# Notebook: tuning a three-helix minibinder against a TIGR04076 family protein

The target is a TIGR04076 family protein from the Chloroflexi bacterium RBG_16_50_9; the sequence used may be one domain of it. The binder is a 79-residue minibinder. Every structure and outcome in these notes comes from a computer model, and nothing here has been measured at the bench.

Target sequence: MNVPNNKKLYSVRVTVESAAGKCPQGFKVGDSWLIEDGKTPAGMCASAFHSLFQYMKTFRFGGSHPWDKEEGVAHIACPDSVQRLVYEVRRLNGDKLSIK

Starting binder sequence: SSDKFSDEEIEKIVKIMIKIAKEMKEYIKKNPPKDKEDEFRKKPKLFFIDFLLNILENLPLDYYQVKELIEFLIFLLVN

In silico complex, binder last:
Amino acid sequence: MNVPNNKKLYSVRVTVESAAGKCPQGFKVGDSWLIEDGKTPAGMCASAFHSLFQYMKTFRFGGSHPWDKEEGVAHIACPDSVQRLVYEVRRLNGDKLSIK
Amino acid sequence: SSDKFSDEEIEKIVKIMIKIAKEMKEYIKKNPPKDKEDEFRKKPKLFFIDFLLNILENLPLDYYQVKELIEFLIFLLVN
């Protein structure tokens, strides 16, 4: 893993990419939230945010998971297995981390 | 005076965070996965701990970044 001199961190977009049932929160495929500056976006499900937290932090600090098929893109199931929402967690372009 | 920690205080906090993360890593290593399902749960956590350590040991961090990484460390401790 690179060791950057980070002035600005990456933004992360969370998108509902699939659903097998009706989300109690009313979310539909295509709904998305932008995580910037380490802030929780308005209207996002707290349980989903908790389940996605570690993946969002990896991406925010410029990392990638070795098990992801596409670098900077993770696919994480909602904790409510009955509704089977799947979220796409995507690192967006931002200021690249630099090494001193 | 500022509400923020000094550079020296930040360095001490980061050293404590590194110690805690290494202890958590050693705990997980002492309890190796018993099967593929257990490996699926434990291997990603070890990755996140290693990622956090790499940041803490190698990245110059300001006050706000340290606060955020404390939250990440606590998340990993309790989840």

## The starting design and how it sits

Two binder helices and the loops beside them make the contact. On helix 2, P44, F47 and F48 gather around the target's W67, with F47 also touching H65 and P66, and F48 reaching Q54, Y55 and H65. Further along, F51 rests against T58, F61 and G63, and I55 meets F61. In the loop after helix 2, L59 touches N6.

On helix 3, E68 forms salt bridges with the target's K57 and R60, and its neighbor L69 lies on F61. F72 covers Q54 and K57, while F75 sits among H50, F53 and Q54. Near the chain end, N79 hydrogen-bonds to H50. The target surface therefore offers two characters side by side: aromatic patches and a pair of positive charges. This is the first working design.

## Step 1: P44Y + E68K

My guess is that P44Y + E68K weakens predicted binding, by a plain margin. The working design stays as it was.

P44 begins against W67, and E68 begins in salt bridges with K57 and R60. In the new model the whole binder takes a different pose. Y44 now lies along Q54, K57 and T58, with a hydrogen bond to T58, while K68 ends up against P66. A likely reason is charge: lysine cannot pair with the target's K57 and R60 as glutamate does, and would be repelled by them. The two substitutions arrive together, so the loss cannot be pinned on either.

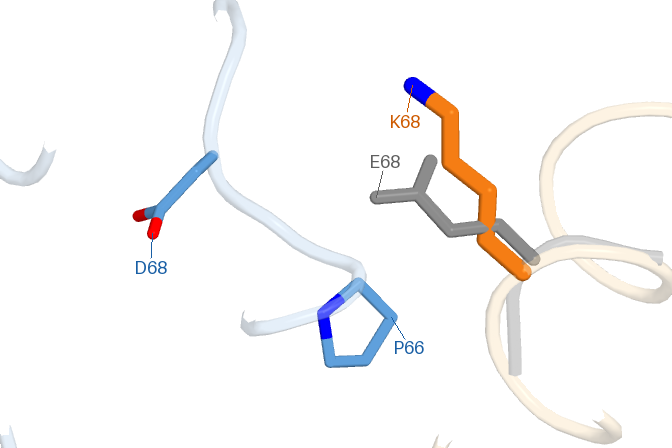
Close-up of E68K, with the old side chain in gray, the new one in orange and the target's residues, P66 and D68, in blue; the old binder is laid onto the new pose. The close-ups each come from a single predicted structure, whose polar contacts are dashed; some don't hold up in repeat predictions, and the text doesn't count them.

## Step 2: E68R

Re: E68R on this binder — it is predicted to bind the target far more loosely. The substitution is not kept.

This step changes position 68 alone. E68 sits on helix 3 between K57, R60 and F61. With arginine there, the model no longer settles on a trustworthy placement, so there are no new contacts to read. The inference is again charge: a positive side chain facing two positive target residues swaps attraction for repulsion.

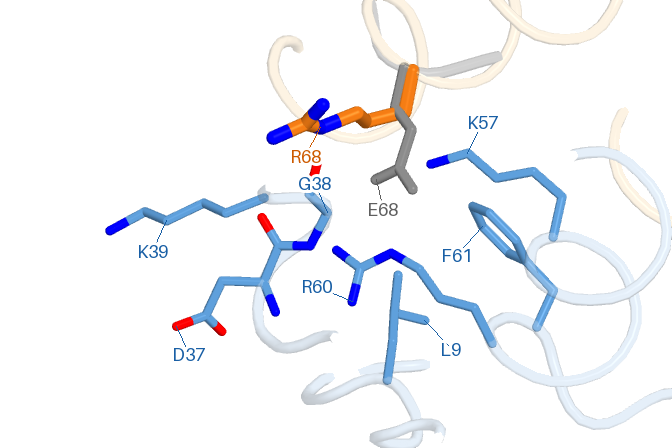
Close-up of E68R, with the variant laid onto the earlier design's pose, showing target residues including K57, R60 and F61.

## Step 3: F72Y + F75E

Change: F72Y + F75E. Predicted effect on the binder's hold on the target: looser, by a plain margin. The working design is unchanged.

Both residues sit on helix 3. Y72 keeps F72's contact with Q54 and K57, and adds T58 through both packing and a hydrogen bond; its backbone also bonds to Q54. E75 trades F75's packing on H50 for a hydrogen bond to it, and still touches F53 and Q54. Elsewhere, Q65 gains a hydrogen bond to the backbone of K7, and L76 comes to rest on Q54.

So the model shows more polar contacts yet a poorer binder. Perhaps a charged side chain beside F53 costs more than its hydrogen bond returns, but the pair is not separated here.

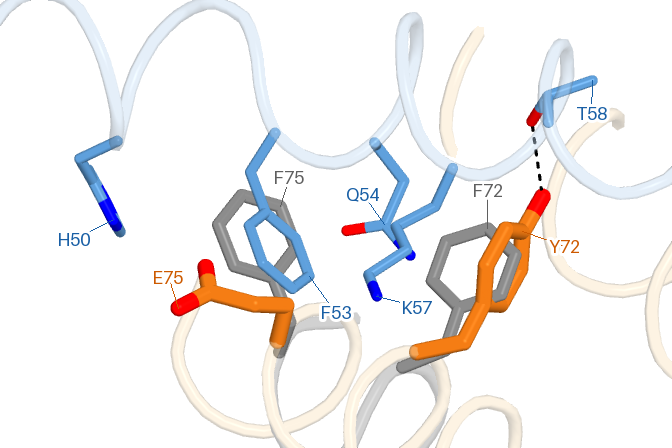
Close-up of F72Y and F75E, with target residues H50, F53, Q54, K57 and T58.

## Step 4: F75S + L76K

For this binder, F75S + L76K is predicted to hinder binding, and severely. It is not carried forward.

F75 fills the space among H50, F53 and Q54; L76, next to it on helix 3, only grazes Q54. With both changed, the model offers no dependable pose. Serine is small and polar, so it cannot replace the broad aromatic surface of F75, which may be the larger part of the damage. L76K could contribute too, and this step cannot say how much.

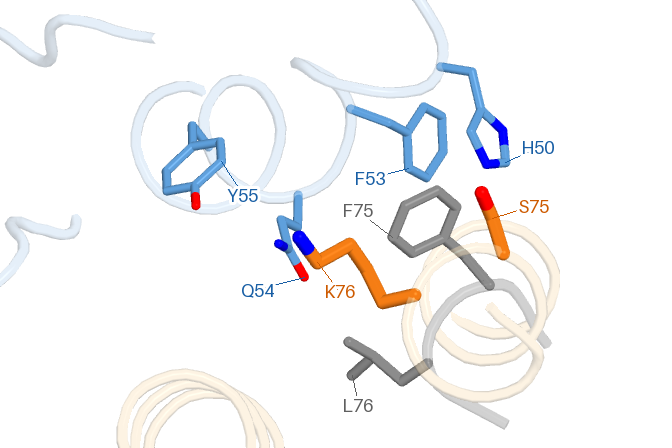
Close-up of F75S and L76K, with the variant laid onto the earlier design's pose, showing target residues H50, F53, Q54 and Y55.

## Step 5: L59M + P60D

Against the working design, L59M + P60D is predicted to leave a better binder, by a plain margin. Both substitutions are carried forward.

These positions lie in the loop between helices 2 and 3. L59 touches N6 beforehand; M59 lets that go and makes only marginal contact with K7. P60 has no steady target contact, whereas D60 now lies against K7. Helix 3 also shifts its contacts a little, with E68 reaching G38. An acidic residue beside a lysine is a favorable match of charge, which may explain the gain, though M59 came along with it.

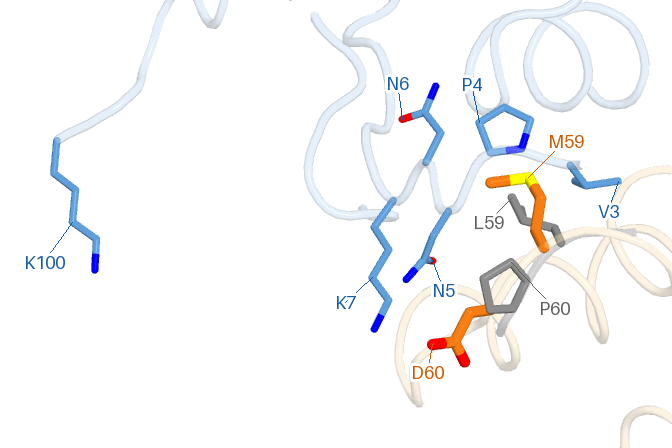
Close-up of L59M and P60D, with target residues including N6 and K7.

## Step 6: E71D

My guess is that E71D leaves predicted binding about unchanged. The working design keeps E71.

In the working design, E71 on helix 3 forms a salt bridge with K57. Aspartate carries the same charge on a shorter side chain, and the bridge disappears, leaving only a slight brush with F53. Losing it seems to cost little, possibly because E68 still pairs with K57.

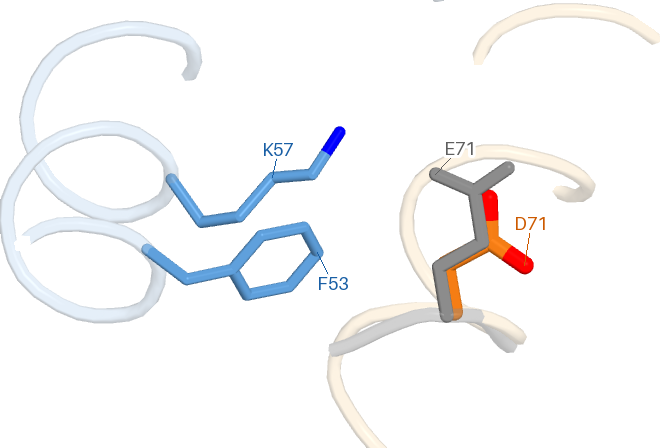
Close-up of E71D, with target residues F53 and K57.

## Step 7: F51Y

Re: F51Y on this binder — it is predicted to bind the target more loosely, by a plain margin. F51 stays.

F51 sits on helix 2 against T58, F61 and G63. Y51 keeps all three neighbors and adds hydrogen bonds to the backbone of F61 and G63. The only listed loss is E68's contact with G38. On paper this looks like an improvement, and the contacts do not explain the prediction. One possibility is that tyrosine's added polar group pays a price for being buried among nonpolar surfaces.

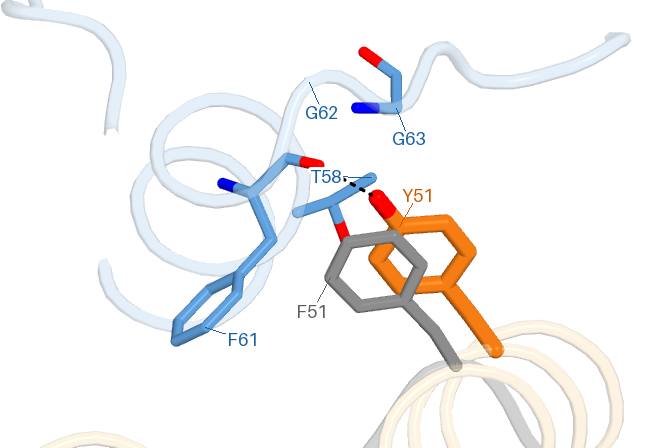
Close-up of F51Y, with target residues T58, F61, G62 and G63.

## Step 8: F47Y + F48L

Change: F47Y + F48L. Predicted effect on the binder's hold on the target: much looser. Neither substitution is kept.

Both positions face the W67 region from helix 2. Y47 holds on to H65, P66 and W67, and adds M1 and a hydrogen bond to the backbone of S64. L48 is where contact vanishes: F48 touches Q54, Y55, H65 and W67, while L48 touches only Q54. The smaller, non-aromatic side chain probably covers too little of this patch. That points toward F48L, but no variant tests it alone.

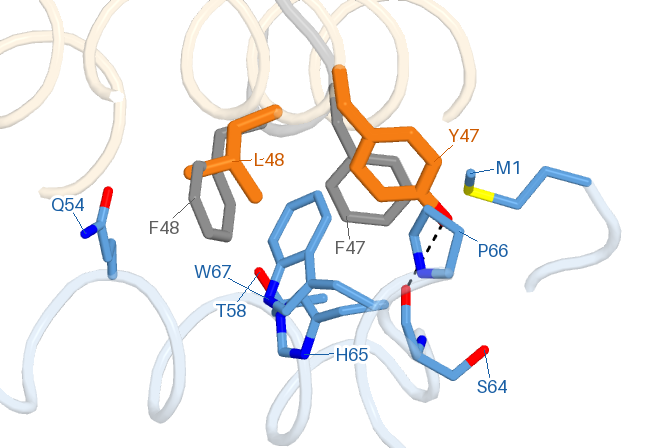
Close-up of F47Y and F48L, with target residues including Q54, H65, P66 and W67.

## Step 9: F51K + F72M

For this binder, F51K + F72M is predicted to hinder binding, by a large margin. The working design stands.

F51 lies against T58, F61 and G63, and F72 against Q54 and K57. With both replaced, the model gives no pose worth trusting. Lysine brings a positive charge to a spot where the old side chain was nonpolar and aromatic, a poor match for F61. F72M also removes a ring, so the blame stays shared.

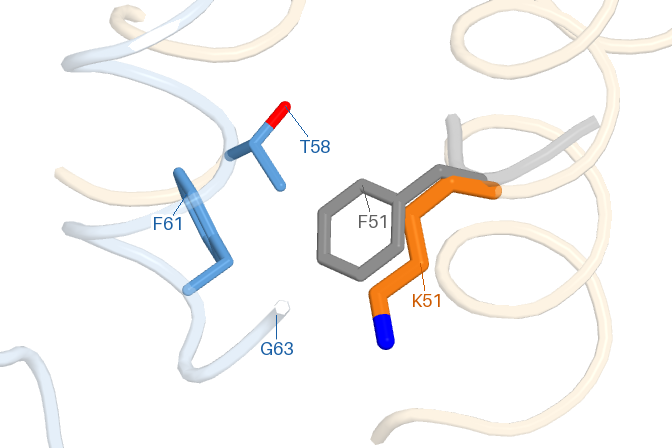
Close-up of F51K, with the variant laid onto the earlier design's pose, showing target residues T58, F61 and G63.

## Step 10: Q65M + F72N

Against the working design, Q65M + F72N is predicted to leave a far poorer binder. Neither substitution is adopted.

Q65, on helix 3, hydrogen-bonds to the backbone of K7 and lies near L9 and F61. M65 keeps L9, gives up the hydrogen bond and F61, and touches K7 by packing alone. N72 loses Q54 and retains K57. The pose shifts as well: F48 lets go of Y55, H65 and W67 and moves onto K57, E68 lies on R60, and the backbone of P44 bonds to Q54. A short polar asparagine may be too little to hold helix 3 in place, but Q65M changes at the same time.

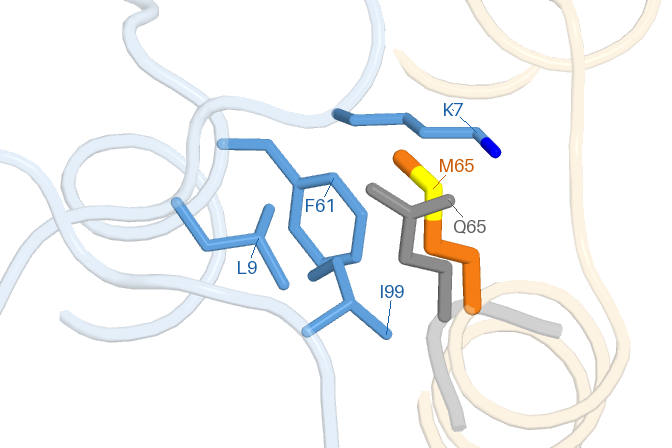
Close-up of Q65M, with target residues K7, L9, F61 and I99.

## Step 11: P44I

My guess is that P44I leaves predicted binding about the same. P44 remains.

Here position 44, on helix 2, is tested alone. I44 rests on W67 just as P44 does, and E68 loses its touch on G38. One nonpolar side chain replaces another against the same tryptophan, which fits the flat result.

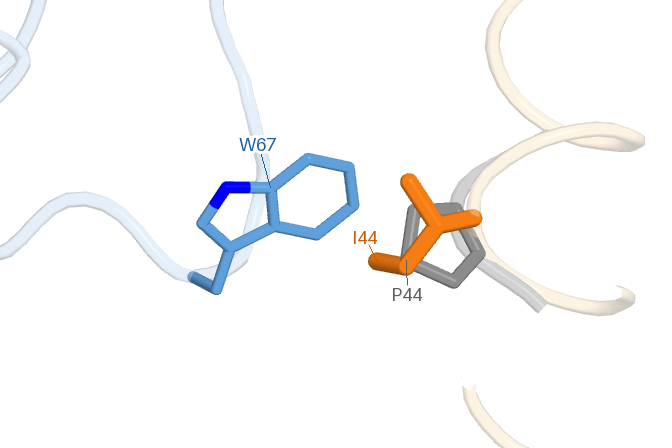
Close-up of P44I, with target residue W67.

## Step 12: E68N + N79H

Re: E68N + N79H on this binder — it is predicted to bind the target far more loosely. Both are dropped.

N68 still hydrogen-bonds to K57 and R60 and lies on F61, exchanging G38 for L9. H79 keeps the hydrogen bond to H50 and adds packing there. The partners are mostly the same, but asparagine has no charge, so the salt bridges are gone. That is the likeliest reason, with N79H as an untested accomplice.

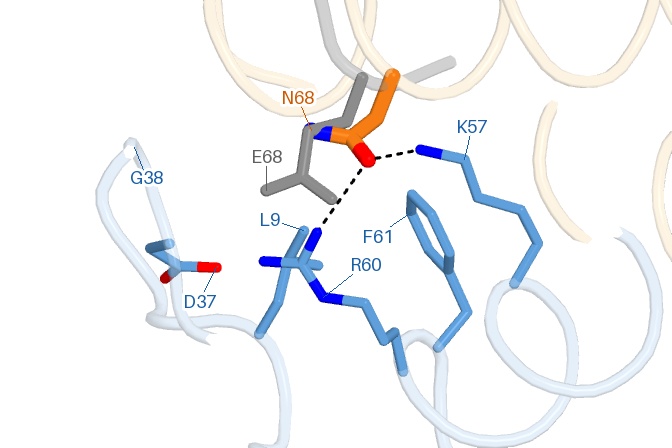
Close-up of E68N, with target residues including K57, R60 and F61.

## Step 13: P44Q

Change: P44Q. Predicted effect on the binder's hold on the target: tighter, by a plain margin. Q44 joins the working design.

Q44 touches W67, as P44 did. F51 gains M1, and E68 loses G38. That same G38 loss accompanied the neutral P44I, so it seems a poor guide to outcome. The contacts do not clearly explain why glutamine is favored.

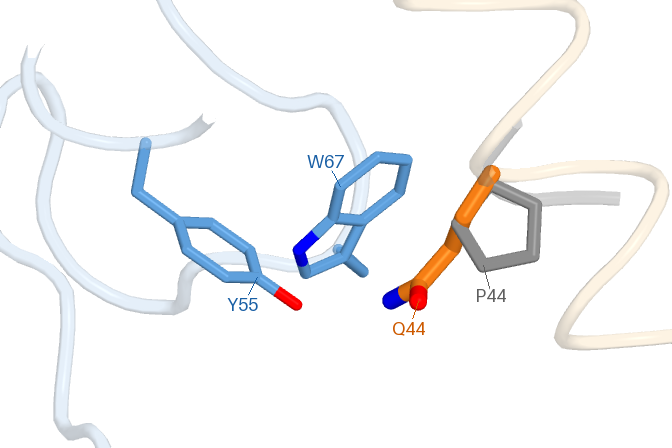
Close-up of P44Q, with target residues Y55 and W67.

## Step 14: I55V

For this binder, I55V is predicted to be about neutral for binding. The working design keeps I55 for now.

I55, near the end of helix 2, lies against V3 and F61. V55 loses V3 and keeps F61. Valine is slightly smaller but equally nonpolar, so the contact with F61 may be what matters.

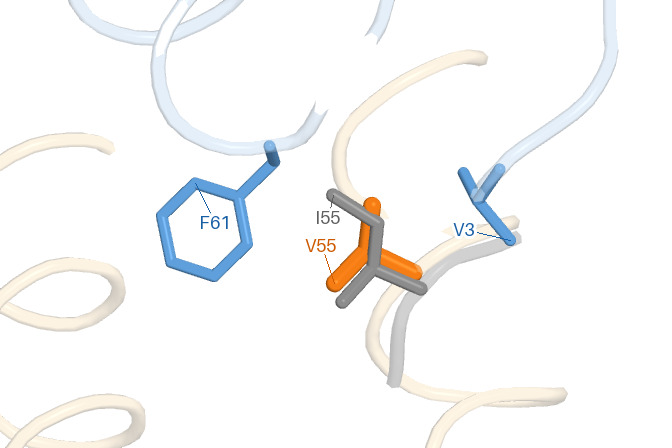
Close-up of I55V, with target residues V3 and F61.

## Step 15: I55V + Q65M

Against the working design, I55V + Q65M is predicted to leave a better binder, by a plain margin. Both are carried forward.

V55 again keeps F61 and loses V3. M65 gives up Q65's hydrogen bond and packing at K7 but stays on L9 and F61. E68 regains G38, while F51 loses M1. Since I55V alone is about neutral, the gain probably depends on Q65M, whose nonpolar side chain suits L9 and F61, though the two may also work together.

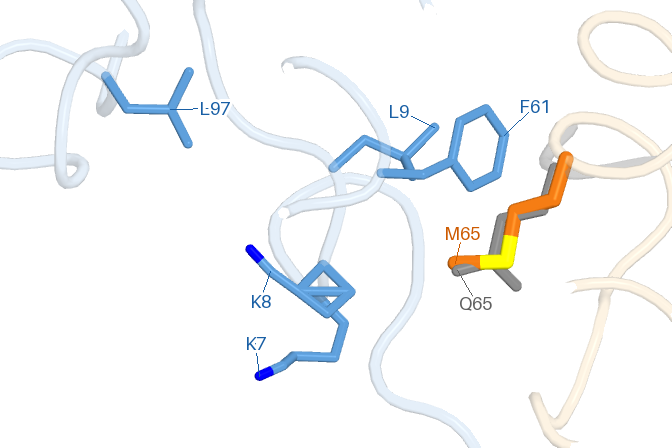
Close-up of Q65M, with target residues including K7, L9 and F61.

## Step 16: E68R + F75Y

My guess is that E68R + F75Y weakens predicted binding, by a large margin. The working design stays.

E68 holds K57 and R60 through salt bridges; F75 sits among H50, F53 and Q54. With both changed, the model finds no reliable pose. Arginine facing two positive residues is again the probable cause, in line with E68R alone. What F75Y does by itself remains unknown.

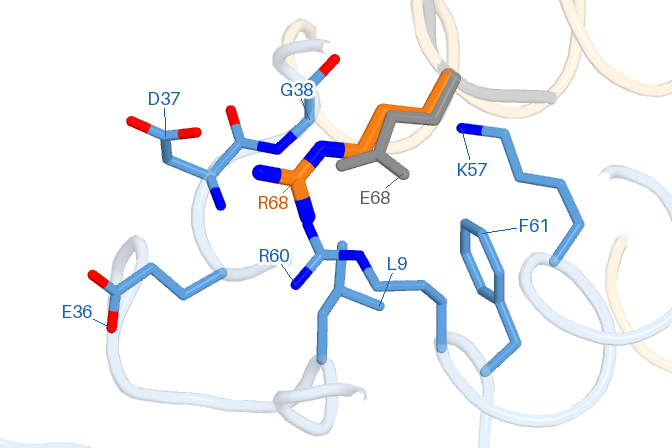
Close-up of E68R, with the variant laid onto the earlier design's pose, showing target residues including K57, R60 and F61.

## The final design

The overall best is the design from step 15, carrying P44Q, I55V, L59M, P60D and Q65M. It is predicted to bind far better than the start, in a confidently modelled pose.

Final binder sequence: SSDKFSDEEIEKIVKIMIKIAKEMKEYIKKNPPKDKEDEFRKKQKLFFIDFLLNVLENMDLDYYMVKELIEFLIFLLVN

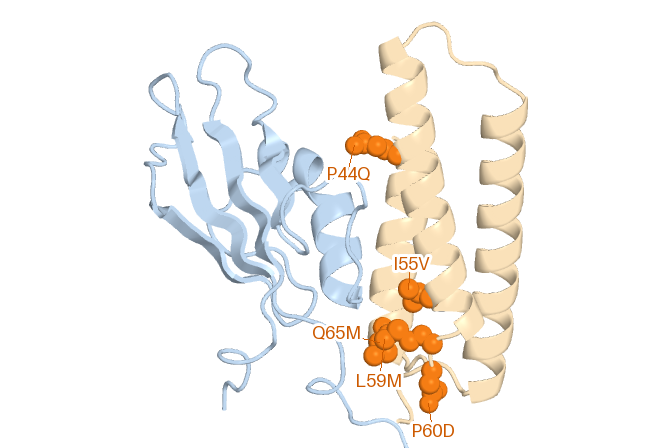
The whole final complex, with the target in pale blue, the binder in pale orange and the side chains that differ from the start as orange spheres.

## What this target wants from a binder

The predictions favor an aromatic face on helix 2. F47 and F48 cover the W67 region, and F51 covers T58, F61 and G63. Even the mild F51Y is predicted to cost binding, and the F47Y + F48L pair costs much more. At 55, a small nonpolar residue touching F61 is enough. Position 44 tolerates isoleucine and does better with glutamine.

On helix 3, position 68 wants a negative charge facing K57 and R60. Every replacement tried there does worse, and E68R does so alone. E71 is more forgiving of a shorter acid. Phenylalanine is the safest choice at 72 and 75, though each alternative was tried only alongside another substitution. Methionine at 65 looks favorable beside L9 and F61, provided F72 is intact. In the loop, an acid at 60 near K7 is promising, but untested without L59M.

What to avoid is positive charge near K57 and R60, and small or charged side chains in place of the aromatic ones. An added hydrogen bond is no guarantee either: F51Y gains two and is still predicted to bind less well.